Designing a minibinder against a Bacteroidales AraC/XylS-type protein

The target is a helix-turn-helix AraC/XylS-type domain-containing protein from Bacteroidales, and the sequence used here may be just one domain of it. The binding site spans several helices and their adjoining loops, with both hydrophobic and charged side chains.

Target sequence: MNRNLRCVIKRVLYLSGLFEKDPVLKFVKLSDSLLVGGKRAEELLLTKRLYLDPCLTVTKLAKEAATNRTYLSNYINSEKGCNFRQYVNLLRAAQALKLIESEKMETLSDVAIQSGFSNLRSLNRAFIAVYGKLPSQVRREYLRDKHS

Starting binder, 93 residues: EKVELDEGTIIYPSPDEHSASKNPFGIAIITLKLADGKTIDAFMFPPKIEKDEDGKERLRVPYLTLDGSIHFNAYFLKEDKDGNLVFRVKRLN

A model of the two together, with the target as the first chain:
């Protein structure tokens, strides 16, 4: 293993604010078959925007990608550092941010539904988890900065 | 904001932007500088050391822009004369 690359990882983590608090980094080598199935599933998730379906499950995505739930879960954990539900909610939150910045939605409840959340409460929880702010705060700040 | 992040773009992770939000998922938000001085904010997923096609080790960092529009990998190239870490973008979408 190249010692220089390990030092680079530490610097990247330091720049992100994670260095002093991170647990031991574990480099997980996935088999070629796990990587192919997981990449296919993620490609489908992103290109077909399956995260916009509030009923999406890891089982449904695994079936569509011709892989199994365990393989897909392991891929997401290794690649994204979170579980499937957390990753899907991150993608939904990113979509909601895009909708807020487009200014085409009248209410945050509409933003929630159009982003794949079941309701505004779920959108609010995801925004706190992902951005540390409520979507109403983000919208207010966006509009203020635009009109300054 | 419209972000131009073409295949092969050079990026530099920056300490100048506070990644202040502590994500309970452990996924950081980091500022990336482009060669022209523009910046983008992105979710940074766990870095990987892996083997390339020739069996040589490489460092890959998966990213997603904050608005979800660009998914990409960044591959470590070098540390430049000023001590900046230099990465090359490979888009996934």

None of these binders has been made or assayed, so every structure and binding effect is a prediction. Each mutant is built on and compared with the reference, meaning the best design so far, initially the starting binder. All replacements are in the binder.

Mutant 1. E57D/R58Q/E79S leaves predicted affinity about the same. Shortening strand residue 57 gives up packing on target M1 and a hydrogen bond to the backbone of target N2, while position 58 only grazes target L5 either way. Serine cannot keep binder E79's salt bridge to target R11. These contacts appear dispensable, and the reference stays.

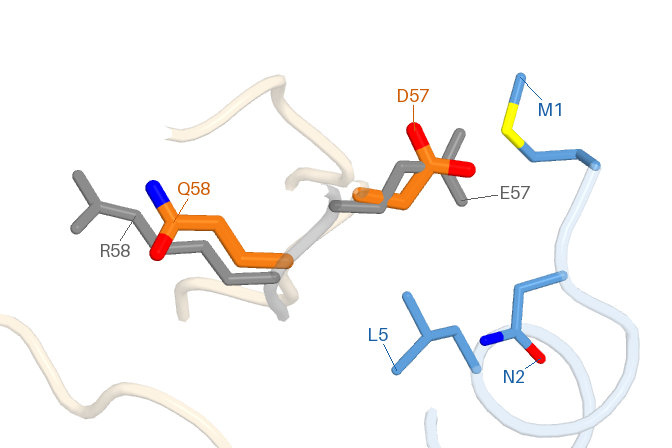
E57D and R58Q near target M1, N2 and L5, with old side chains gray, new ones orange and target residues blue. Only one of the repeated predictions is pictured each time, with dashes for its possible hydrogen bonds; the text follows the consensus of the predictions, so the two can differ.

Mutant 2. P13M/A28P is expected to be a stronger binder. On the first strand, proline hardly reaches target L15, whereas the longer, flexible methionine packs against target V12 and L15. Proline at 28 keeps alanine's contacts with target S16 and L18 and may stiffen its loop. Elsewhere, binder D67 gains contact with target L97, while binder E57 loses its hold. Either replacement could be responsible, and both enter the reference.

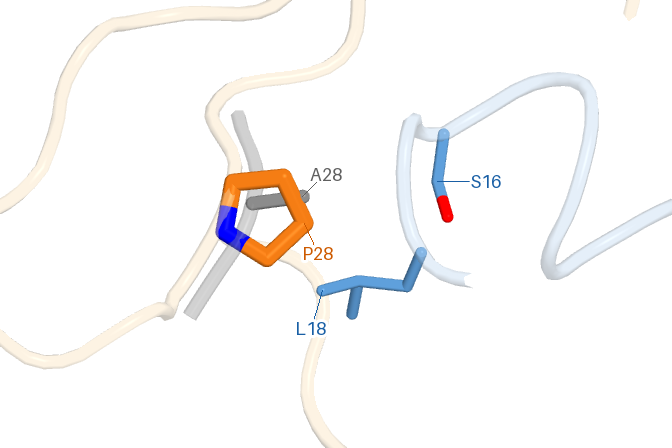
A28P beside target S16 and L18.

Mutant 3. P47M/K48L/E57A scores far below the reference. Methionine at loop position 47 extends proline's contacts with target I9 and L13 to V12 and L25. However, leucine at strand position 48 forfeits lysine's hydrogen bonds to target S78 and salt bridge to target E79. Position 57 remains marginal, and binder I49 and L59 lose some packing. Lost polar pairing or a disturbed loop could explain the drop, and the mutant is discarded.

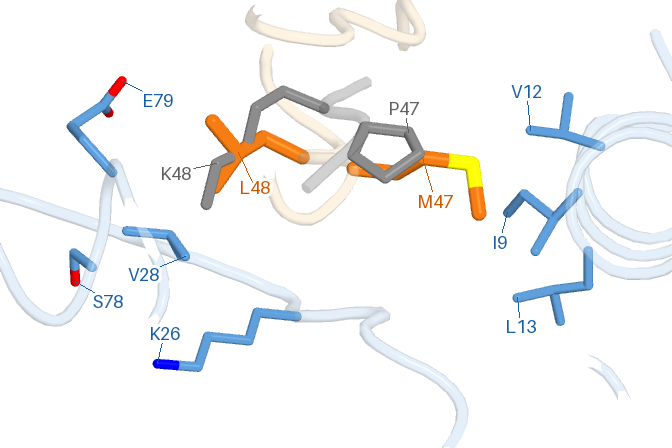
P47M and K48L with target I9, V12, L13, K26, V28, S78 and E79.

Mutant 4. F25W makes little difference to predicted binding. In this loop, tryptophan lies against target Q86, A129 and V130 as phenylalanine does, but no longer packs on L90. The larger ring finds no new partner, and F25 stays.

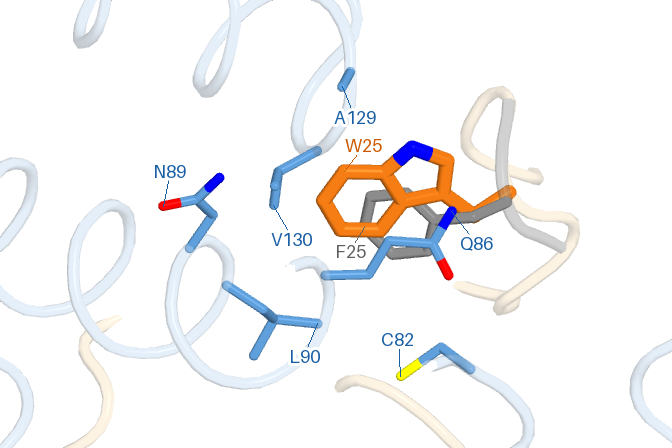
F25W with target C82, Q86, N89, L90, A129 and V130.

Mutant 5. For E79W/F87S, predicted affinity is much lower. Both are strand positions: tryptophan trades the salt bridge with target R11 for packing on target L5, and serine loses phenylalanine's faint contact with target V12. The binder shifts, loosening contacts with target I9, S16 and E79. Mutant 1 tolerates losing the same bridge, so tryptophan's bulk or the loss of a ring supporting the binder's fold is a likelier cause. Neither replacement is kept.

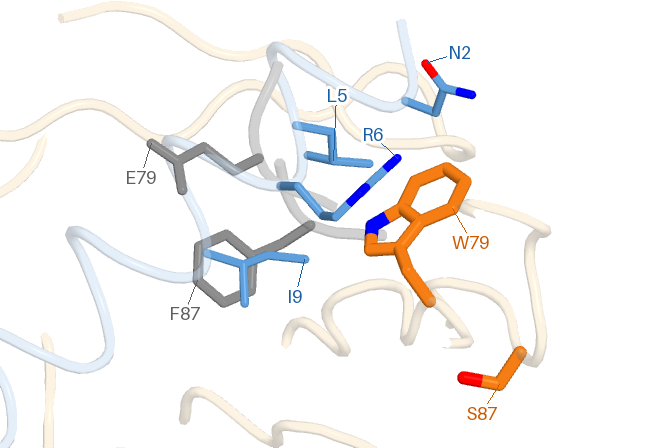
E79W and F87S with target N2, L5, R6 and I9, the old binder overlaid on the new pose.

Mutant 6. R58K/G83N scores level with the reference, which is retained. Lysine, like arginine, only brushes target L5. Strand position 83 hydrogen-bonds to target R11 through its backbone, which asparagine can do just as glycine does.

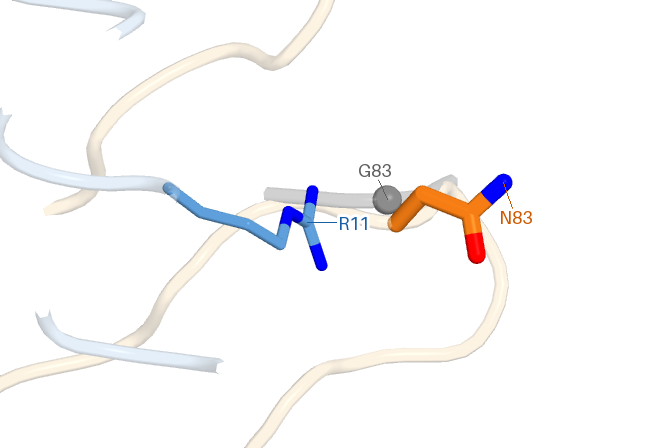
G83N beside target R11.

Mutant 7. I29V/E57M/R60S is predicted to impair binding severely. No reliable bound structure emerges, so the new contacts are unknown. In the reference, binder I29 only skims target V130 and Y131, and binder E57 skims target L5, but binder R60 forms a salt bridge with target E79. Removing that charge is a plausible cause, though the three strand replacements cannot be separated. All are dropped.

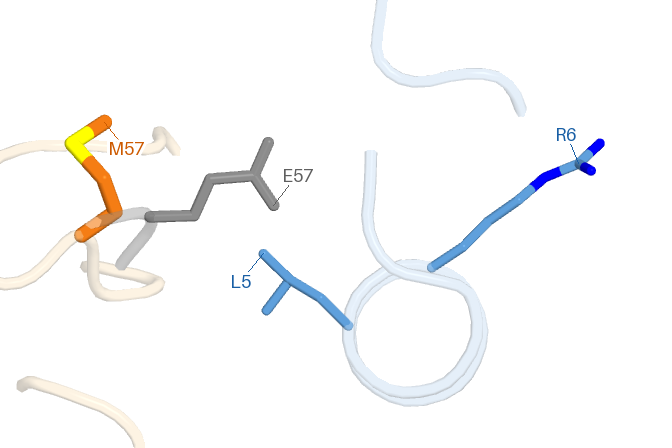
E57M near target L5 and R6.

Mutant 8. The predicted effect of F25D is roughly neutral. Aspartate abandons the ring's packing on target L90, A129 and V130 and scarcely meets Q86. Meanwhile binder N23 gains hydrogen bonds to the backbone of target I128 and A129, which may compensate. Together with mutant 4, this suggests that position 25 is permissive. The reference is unchanged.

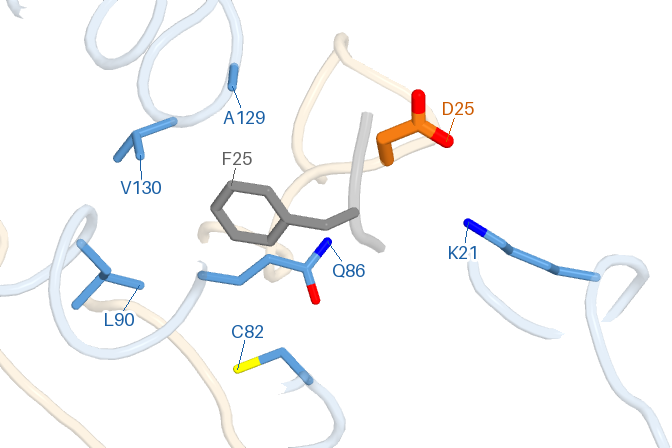
F25D with target K21, C82, Q86, L90, A129 and V130.

Mutant 9. V61I/L64M/F76Y is predicted to improve binding. At strand position 61, isoleucine's extra carbon turns a glancing contact with target V12 into real packing. Methionine at 64 likewise settles against target L90 and L91, which leucine hardly reaches. Tyrosine at 76 preserves the ring's contacts with target L5 and V8. Better filling of hydrophobic gaps probably explains the gain, although no replacement is tested alone. All three are carried forward.

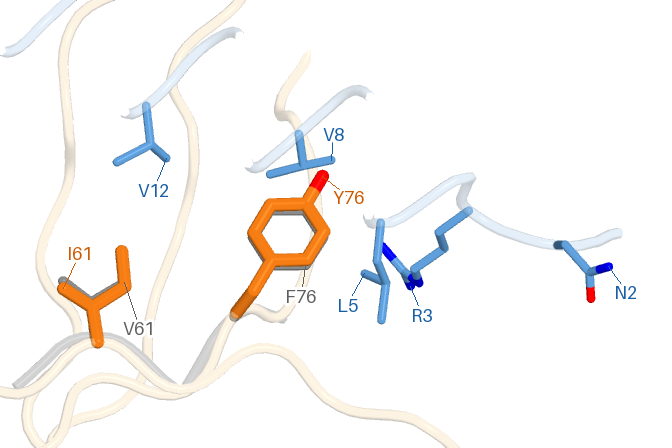
F76Y and V61I with target N2, R3, L5, V8 and V12.

Mutant 10. I49E/L59W/L77D is expected to be a weaker binder. Isoleucine at strand position 49 packs on target L5 and I9, a surface poorly suited to a charge, and glutamate leaves it, only grazing target M1. Tryptophan at 59 keeps target I9 but exchanges V8 for M1. Position 77 has no lasting target contact in either form, though aspartate might unsettle its strand. Poorer hydrophobic packing is a reasonable explanation, and the reference stands.

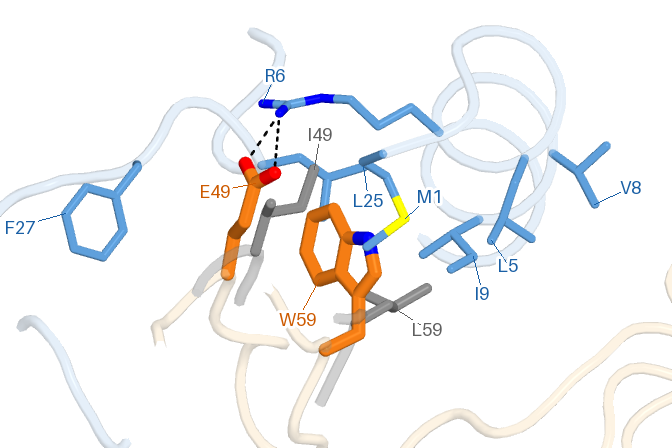
L59W and I49E with target M1, L5, R6, V8, I9, L25 and F27.

Mutant 11. M44Q scores about the same as the reference. Methionine on this strand packs against target V12 and S16, while the similarly sized glutamine hydrogen-bonds to S16 instead. The polar contact seems to offset the lost packing, and M44 remains.

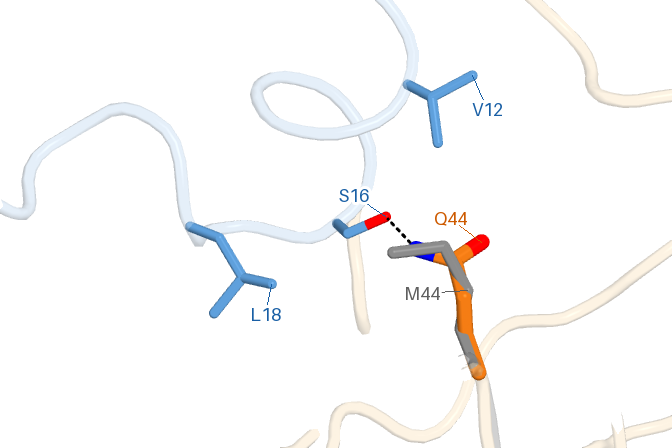
M44Q with target V12, S16 and L18.

Mutant 12. With F45Q, the predicted effect is negative. The phenylalanine in this loop rests on target K80, Y87 and L90, whereas glutamine retains only K80. Binder P47 also loses contact with target L13. This single replacement suggests that the patch needs a large nonpolar surface, which an amide cannot supply, so F45 stays.

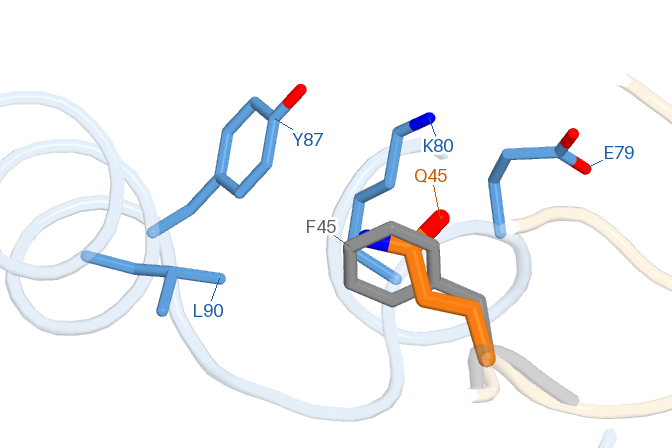
F45Q with target E79, K80, Y87 and L90.

Mutant 13. Predicted affinity is essentially unchanged by A20G. Removing the methyl group from this loop nearly ends its contact with target S16, and binder P47 again lets go of target L13. Neither contact appears important, which points to the ring itself as the cause in mutant 12. The reference keeps A20.

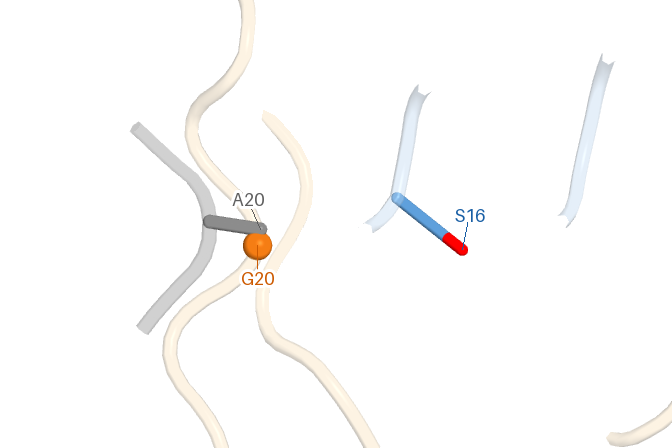
A20G beside target S16.

Mutant 14. P24A scores above the reference. Alanine still packs on target A129 and now also forms a backbone-to-backbone hydrogen bond with it. Proline has no amide hydrogen to donate and restricts the loop's shape, so removing it plausibly permits this pairing. Nearby, binder K22 gains packing on target L18. This mutant becomes the reference.

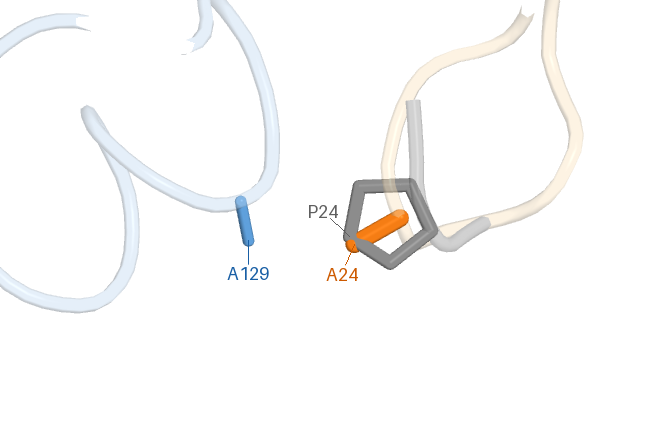
P24A beside target A129.

Mutant 15. N23I/F43L is expected to be a much weaker binder. Isoleucine at loop position 23 still touches target V130 but loses asparagine's hydrogen bond to its backbone. On the strand, leucine at 43 reaches only target L90, where phenylalanine also covers V130 and Y131. Binder I27, M64 and L66 lose their links to target C82, L91 and Y131, respectively. This whole side seems to loosen, through either replacement or both, and neither is adopted.

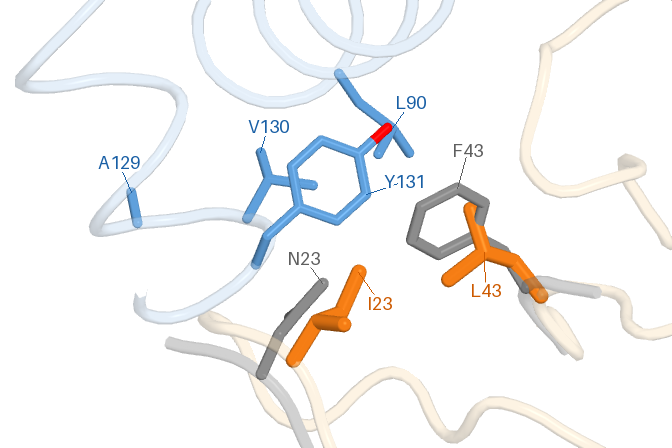
N23I and F43L with target L90, A129, V130 and Y131.

Mutant 16. E17K has no appreciable effect on predicted binding. Glutamate in this loop has no stable target partner, while lysine lies against target Y14. The added contact may be too peripheral to matter, and the reference stays.

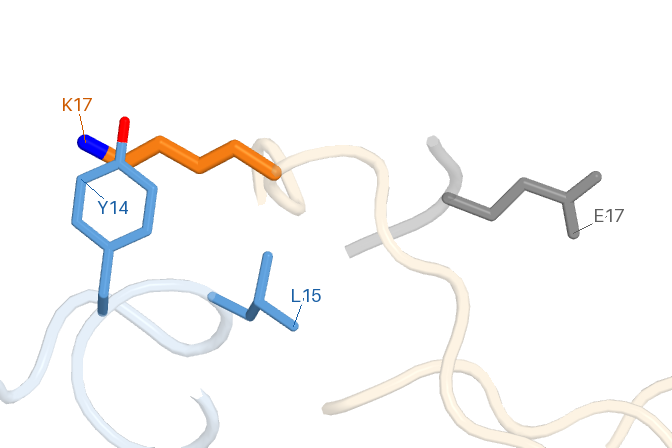
E17K with target Y14 and L15, the old binder overlaid on the new pose.

The best design overall is mutant 14, which carries P13M/P24A/A28P/V61I/L64M/F76Y. Its predicted binding is far better than the starting binder's, and its interface is modelled with confidence.

Final binder: EKVELDEGTIIYMSPDEHSASKNAFGIPIITLKLADGKTIDAFMFPPKIEKDEDGKERLRIPYMTLDGSIHFNAYYLKEDKDGNLVFRVKRLN

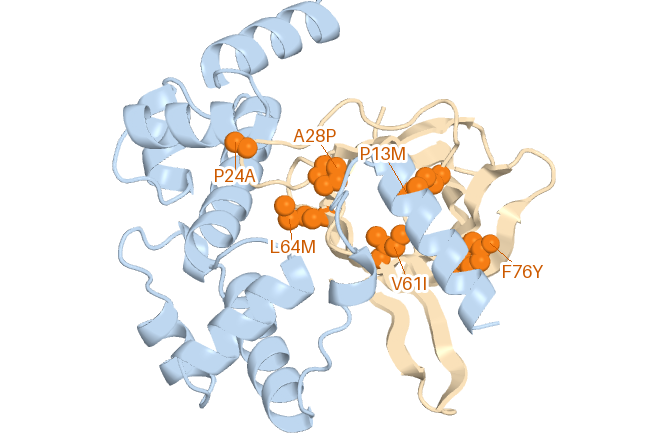
The final complex, with the target pale blue, the binder pale orange and side chains that differ from the start as orange spheres.

The predictions favor a binder that fills two hydrophobic surfaces. Along target L5, V8, I9, V12 and L15, these are met by aliphatic side chains at binder 13, 49, 59 and 61 and a ring at 76. Around target Y87, L90, L91, V130 and Y131, the favored residues are phenylalanine at binder 43 and 45 and methionine at 64. Of these, only F45 is tested alone.

Polar contacts complete the favored interface: binder K48 and R60 place positive charge by target S78 and E79, while binder N23 and A24 hydrogen-bond to the backbone of target V130 and A129. Binder positions 17, 20, 25, 44, 58 and 83 tolerate the replacements tried. The predictions argue against proline at 24 and a polar residue at 45. Less certainly, because the evidence comes from combined replacements, they also argue against shrinking the rings at 43 or 87, putting charge at 49 or tryptophan at 59 or 79, and removing the polar groups at 23, 48 or 60.